The surface this binder covers is a long, mostly helical stretch of a low molecular weight protein arginine phosphatase from Amphibacillus, where nonpolar and aromatic side chains lie among charged ones. The binder is a 63-residue minibinder, two helices joined by a loop. Nothing here has been tested at the bench: the structures and the effects on binding all come from a model.

The target sequence is: MKILFVCTGNTCRSPMAEAILKSKSNFEVQSAGIAAMTGQPTNPKAIDTLKANQIDFSGQSQQLDSELVDWADLILTMTNHHKQVITSHFSSGIDKVFTLKEYTSDDADETWQALKATYLKLEEKRASTSENSTKEEIEACLSEEMAKIRRLEEKLRDLDIVDPFGQNHEAYQQAYQEINSAIDKLIEKLPE

The starting binder is: SKRRVRRLIKIVEREAERSVEKVAKKYAKEQGGAKLSEKAKKDLYNRFLLAGMRALHEYLANQ

The binder's loop sits by the target's Ser91, Ile94 and Asp95, and its second helix runs past the target's Phe98, Trp112 and Tyr119, with the first helix alongside. Every substitution is in the binder, and each trial is compared with the parent, the best design up to that point.

Trial 1 changes leucine 44 to glutamine and leucine 60 to tyrosine in the second helix, and the result is predicted to bind worse. Leu44 only grazes the target's Ile94, and glutamine finds no lasting partner. Leu60 rests against the target's Glu123 and Arg126, whereas tyrosine keeps only Arg126. The binder's Tyr27, Leu36 and Ala40 also slip off the target's Asp95. That loosening may matter, but we cannot assign it to either substitution.

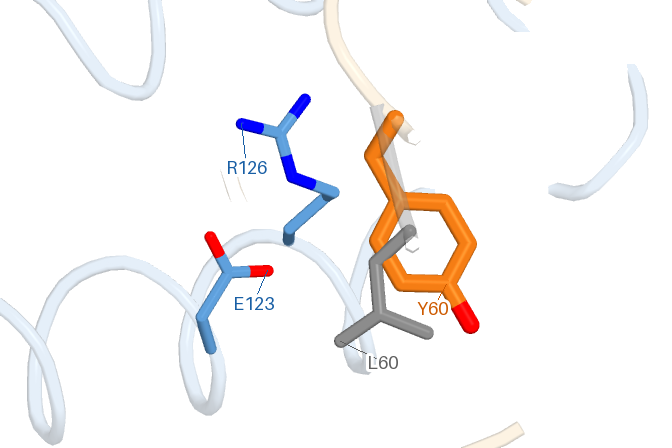
Leucine 60 to tyrosine near Glu123 and Arg126, with the old side chain gray, the new one orange and target residues blue. Each close-up shows one of several predicted models, with close polar atoms joined by dashes; the text counts only contacts that most of the models share.

In trial 2, glutamate 30 to methionine with leucine 50 to isoleucine leaves predicted affinity about the same. In the first helix, methionine trades a hydrogen bond to the target's Ser91 for simple contact. In the second, isoleucine keeps leucine's place against the target's Trp112, Leu115 and Tyr119 and adds Lys116, a conservative exchange on a largely nonpolar patch.

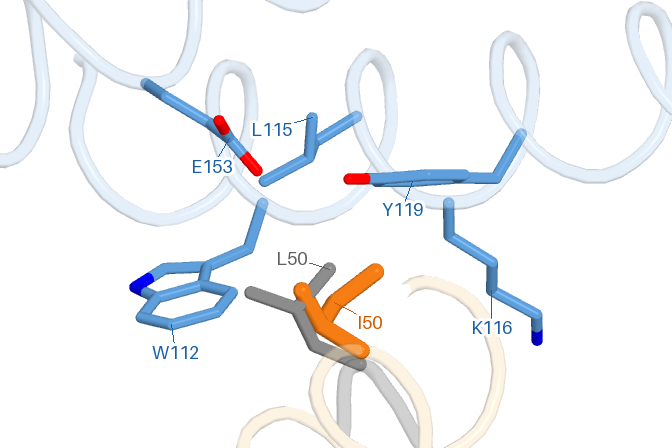
Leucine 50 to isoleucine beside the target's Trp112, Leu115, Lys116 and Tyr119.

Trial 3, glutamine 31 to asparagine in the loop, is predicted to be harmless. Glutamine leans on the target's Ser92, while the shorter amide hydrogen-bonds to Ser91 instead. A few contacts elsewhere fade, and we keep the parent.

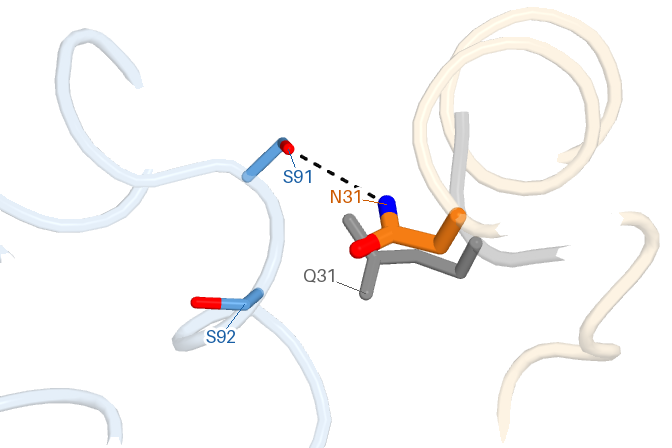
Glutamine 31 to asparagine beside the target's Ser91 and Ser92.

Trial 4 takes lysine 26 to arginine in the first helix, with no real change in predicted binding. Neither side chain holds on to the target here, so one free positive charge replaces another.

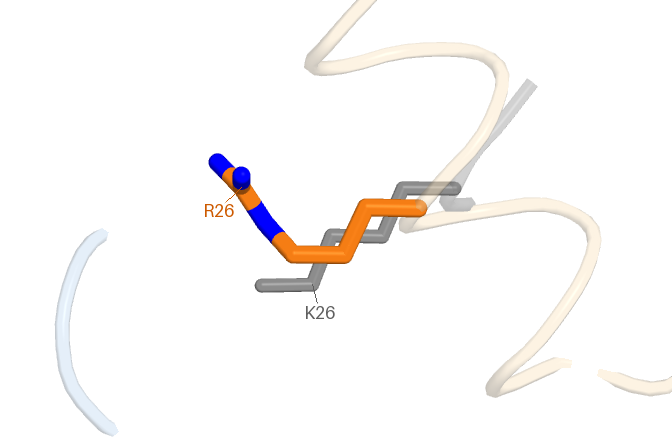
Lysine 26 to arginine, with no target residue close enough to be drawn.

Trial 5 combines lysine 35 to arginine with serine 37 to tyrosine, and this loop pair is predicted to weaken binding. Either residue at 35 just brushes the target's Asp95. Ser37 hydrogen-bonds to Asp95 through both backbone and side chain, but tyrosine keeps only the backbone bond and lays its ring against the aspartate. Losing the small, well-placed hydroxyl is a plausible cause, though the pairing leaves that open.

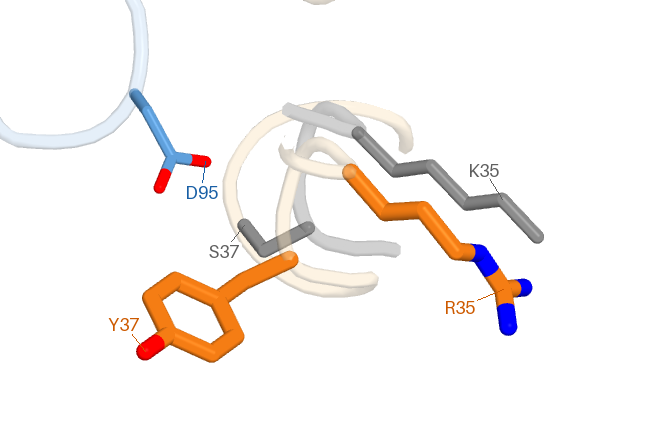
Serine 37 to tyrosine and lysine 35 to arginine around the target's Asp95.

With serine 37 to threonine, in trial 6, the design is predicted to bind about as well as the parent. Threonine carries its hydroxyl at the same distance from the backbone, preserves the hydrogen bonding to the target's Asp95 and adds some packing. That fits our reading of the tyrosine.

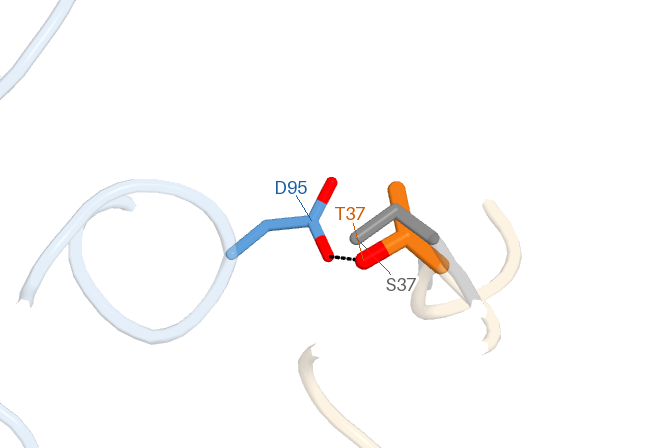
Serine 37 to threonine at the target's Asp95.

Trial 7 turns lysine 2 to aspartate at the start of the first helix, and predicted affinity is lower. Both residues touch the target's Ala127, and aspartate even gains a backbone-to-backbone hydrogen bond there, so the contacts do not explain the loss. Perhaps a negative charge is unwelcome near the target's Glu124.

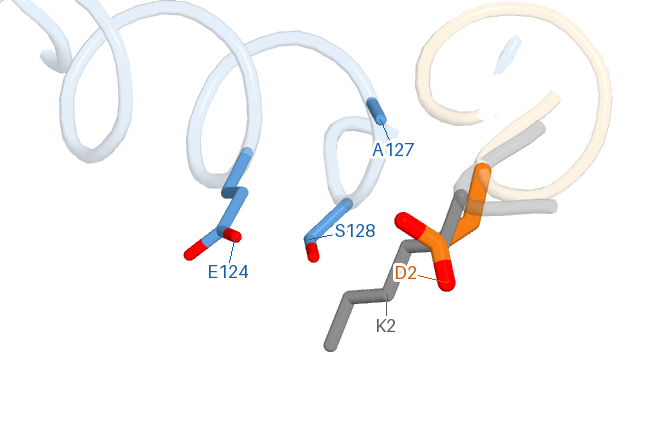
Lysine 2 to aspartate near the target's Glu124, Ala127 and Ser128.

In trial 8, lysine 42 to phenylalanine and arginine 54 to methionine make the design far less likely to bind, by the model. These second-helix residues form salt bridges in the parent, Lys42 with the target's Asp109 and Arg54 with its Glu153. Now phenylalanine merely lies against Asp109, and methionine hardly reaches Tyr119 or Glu153. Leaving those acids without partners probably accounts for the drop, though we cannot divide the cost between them.

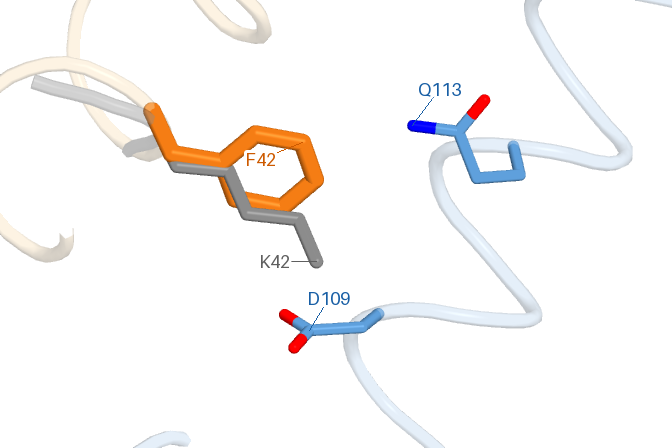
Lysine 42 to phenylalanine near the target's Asp109 and Gln113.

Trial 9, lysine 39 to valine with leucine 44 to valine, is predicted to be neutral. Lys39, early in the second helix, lies on the target's Phe98 and Tyr103, but close to the like charge of its Lys189. Valine keeps Phe98 and sheds both Tyr103 and the repulsion, which may cancel out. Val44 gives up only a marginal touch on the target's Ile94.

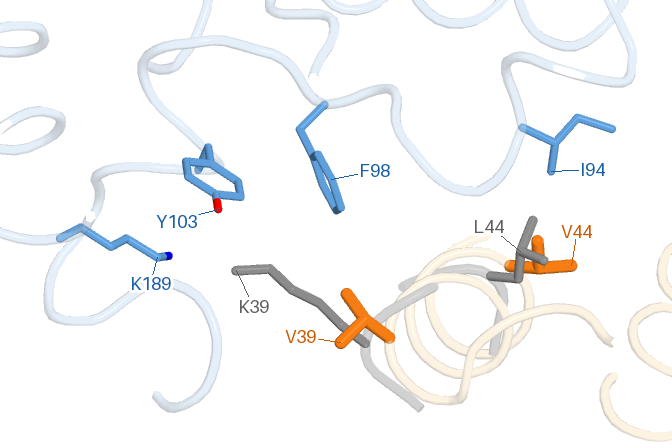
Lysine 39 to valine and leucine 44 to valine near the target's Ile94, Phe98, Tyr103 and Lys189.

Trial 10 changes methionine 53 to leucine in the second helix, and predicted affinity holds level. Methionine covers the target's Tyr119 and Leu120, and leucine covers Lys116 and Tyr119, roughly an even trade. The starting design is still the parent.

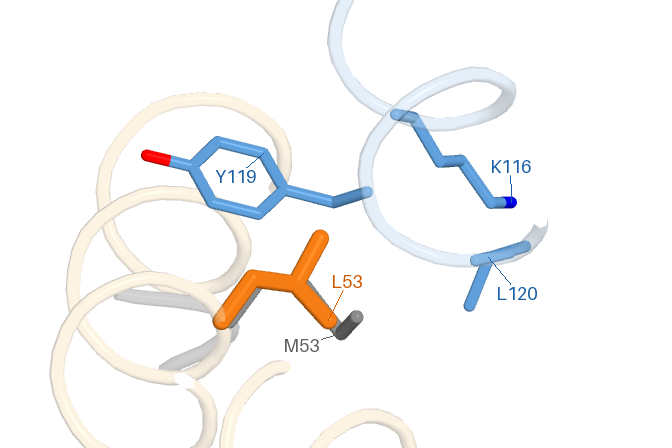
Methionine 53 to leucine beside the target's Lys116, Tyr119 and Leu120.

Trial 11 joins lysine 26 to arginine with aspartate 43 to phenylalanine, and the pair is predicted to strengthen binding. Asp43, in the second helix, has a salt bridge to the target's Lys83 but sits near the like charge of its Glu102. Phenylalanine gives up the bridge, removes the repulsion and settles against Phe98 and Glu102. Arg26 now hydrogen-bonds to the target's backbone at Thr87 and Ser88, and the binder's Glu13 gains a salt bridge to the target's Lys116. Arginine alone made no difference in trial 4, which points toward position 43, but its new bonds may contribute here. Both substitutions go into the new parent.

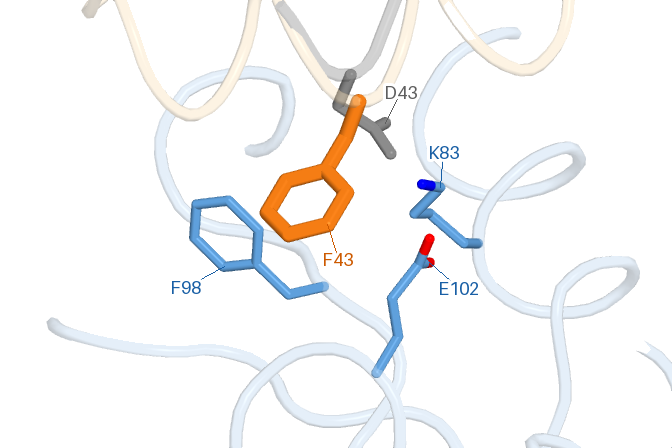
Aspartate 43 to phenylalanine among the target's Lys83, Phe98 and Glu102.

Trial 12, leucine 36 to phenylalanine in the loop, is predicted to be harmful. The ring touches the target's Ile94 and Asp95 just as leucine does, but the binder's Val23 and Tyr27 lose Ile94, and its Arg26 loses the bond to the target's Thr87. The bulkier side chain seems to crowd its neighbors off the surface.

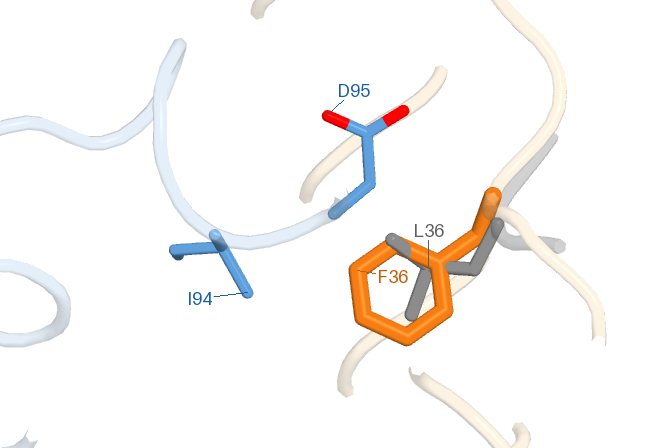
Leucine 36 to phenylalanine against the target's Ile94 and Asp95.

Trial 13 brings back methionine 53 to leucine, and the design is predicted to bind better. In this parent methionine reaches only the target's Tyr119, so leucine adds Lys116 without a Leu120 contact to give up. The binder's Glu13 also closes against Lys116, although its Arg47 loses a salt bridge to the target's Glu102. The different starting contacts may explain the contrast with trial 10. We carry Leu53 forward.

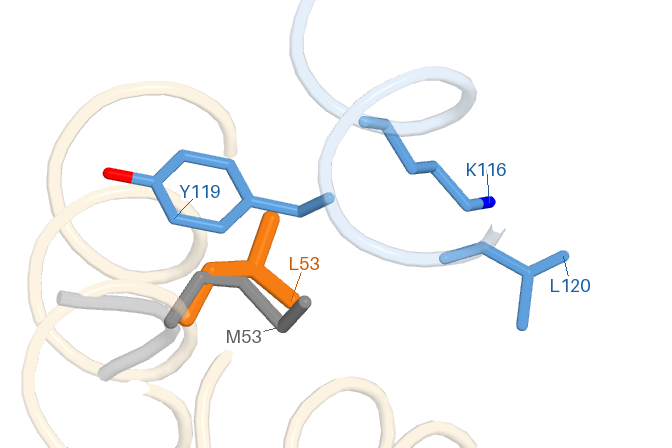
Methionine 53 to leucine next to the target's Lys116, Tyr119 and Leu120.

In trial 14, glutamine 31 to asparagine leaves predicted binding essentially unchanged. Both amides now hydrogen-bond to the target's Ser91 and touch its Ser92, so their length appears to matter little. Glutamine stays.

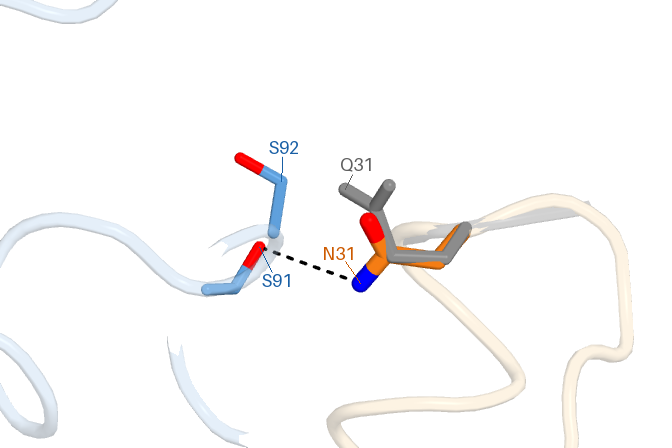
Glutamine 31 to asparagine by the target's Ser91 and Ser92.

Trial 15 changes tyrosine 27 to isoleucine and lysine 42 to glutamate, and predicted affinity is far lower. Tyr27, in the first helix, spans the target's Ser91, Ile94 and Asp95. With the substitutions the binder shifts position, Ile27 meets the target's Met1 instead, and the binder's Glu30 leaves Ser91. Meanwhile Glu42 faces the target's Asp109 with repulsion in place of a salt bridge. Either change could be costly, but notice that this large loss, like that in trial 8, involves removing Lys42.

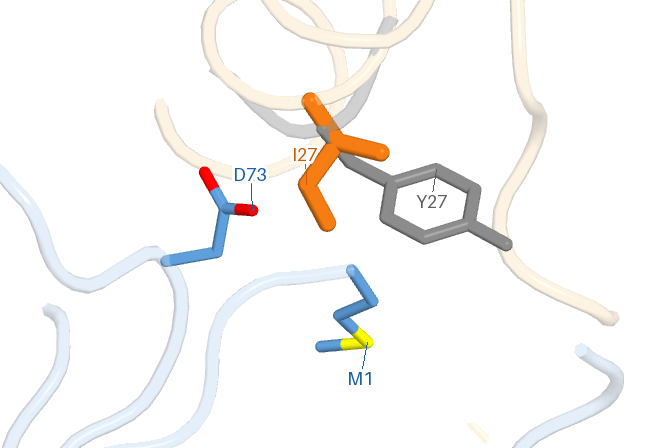
Tyrosine 27 to isoleucine, with the old binder laid onto the new pose and the target's Met1 and Asp73 drawn.

Trial 16 takes phenylalanine 43 to serine, and the design is about as likely to bind, by the model. Serine abandons the target's Phe98 and Glu102 and hydrogen-bonds to its Lys83, while the binder's Arg47 regains its salt bridge to Glu102. So the ring is dispensable. What phenylalanine and serine share is the absence of a negative charge, which may be what counts here. The parent keeps Phe43.

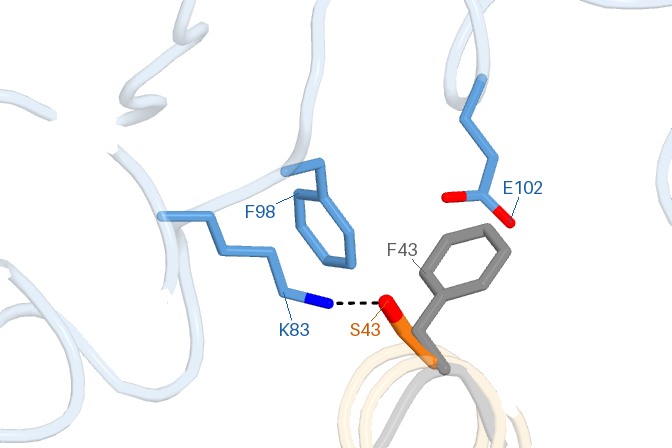
Phenylalanine 43 to serine among the target's Lys83, Phe98 and Glu102.

Trial 17, isoleucine 9 to phenylalanine in the first helix, is predicted to be helpful. Isoleucine touches only the target's Leu120, while the ring extends across Tyr119, Leu120 and Glu123. It probably buries more of that helix's nonpolar face, and Phe9 joins the parent.

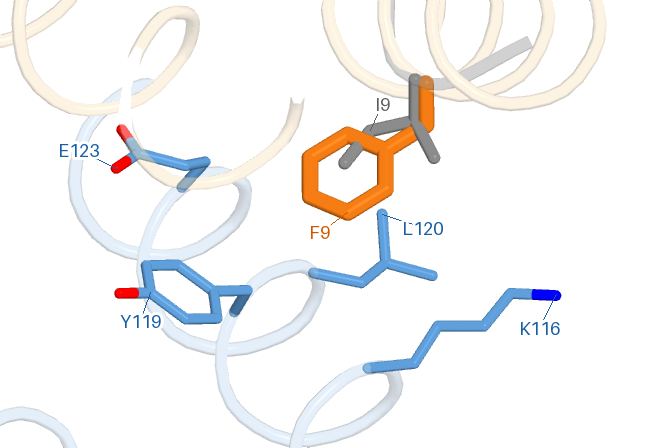
Isoleucine 9 to phenylalanine near the target's Lys116, Tyr119, Leu120 and Glu123.

Trial 18 pairs valine 23 to isoleucine with glutamine 31 to asparagine, and predicted affinity barely moves. In the first helix, isoleucine meets the target's Ile94 as valine does. Asparagine keeps the hydrogen bond to the target's Ser91 but loses glutamine's packing against Ser91 and Ser92. Neither is carried forward.

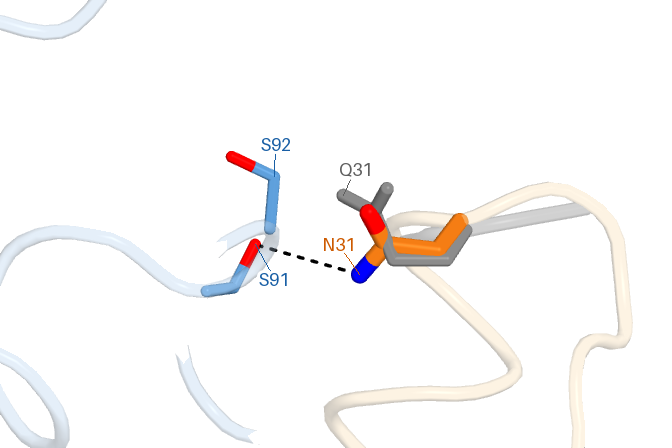
Glutamine 31 to asparagine alongside the target's Ser91 and Ser92.

The best design overall is the one from trial 17, carrying Phe9, Arg26, Phe43 and Leu53. It is predicted to bind far better than the start, and the model is confident in its interface.

Its sequence is: SKRRVRRLFKIVEREAERSVEKVAKRYAKEQGGAKLSEKAKKFLYNRFLLAGLRALHEYLANQ

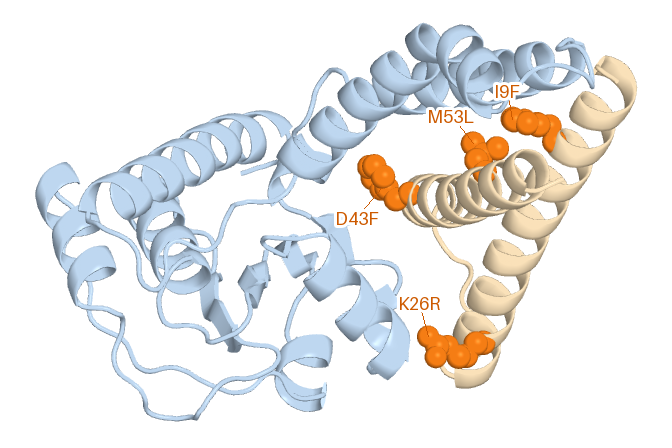
The whole final complex, with the target pale blue, the binder pale orange and the side chains that differ from the start as orange spheres.

So what does this target want? The predictions favor nonpolar cover along its helix from Trp112 to Leu120: an aromatic ring at binder position 9, leucine at 53, and leucine or isoleucine at 50. Around that patch they favor complementary charges, with the binder's Lys42 facing the target's Asp109, Arg54 facing Glu153 and Glu13 facing Lys116, although none of these was changed alone. The binder's Arg47 and His57, never varied, add polar links to the target's Asn80 and Glu102, and to its Glu123 and Arg126, respectively.

Around the target's Ile94 and Asp95, the predictions favor keeping the binder's Tyr27, a leucine-sized residue at 36 and a small hydroxyl at 37, with Arg26 reaching the target's backbone nearby. Binder position 43 accepts an uncharged residue, large or small, and position 31 takes either amide. What the predictions argue against is an acid at binder position 2, and probably at 42 or 43, extra bulk in the loop at 36 and likely 37, and trading the salt bridges to the target's Asp109 and Glu153 for nonpolar side chains.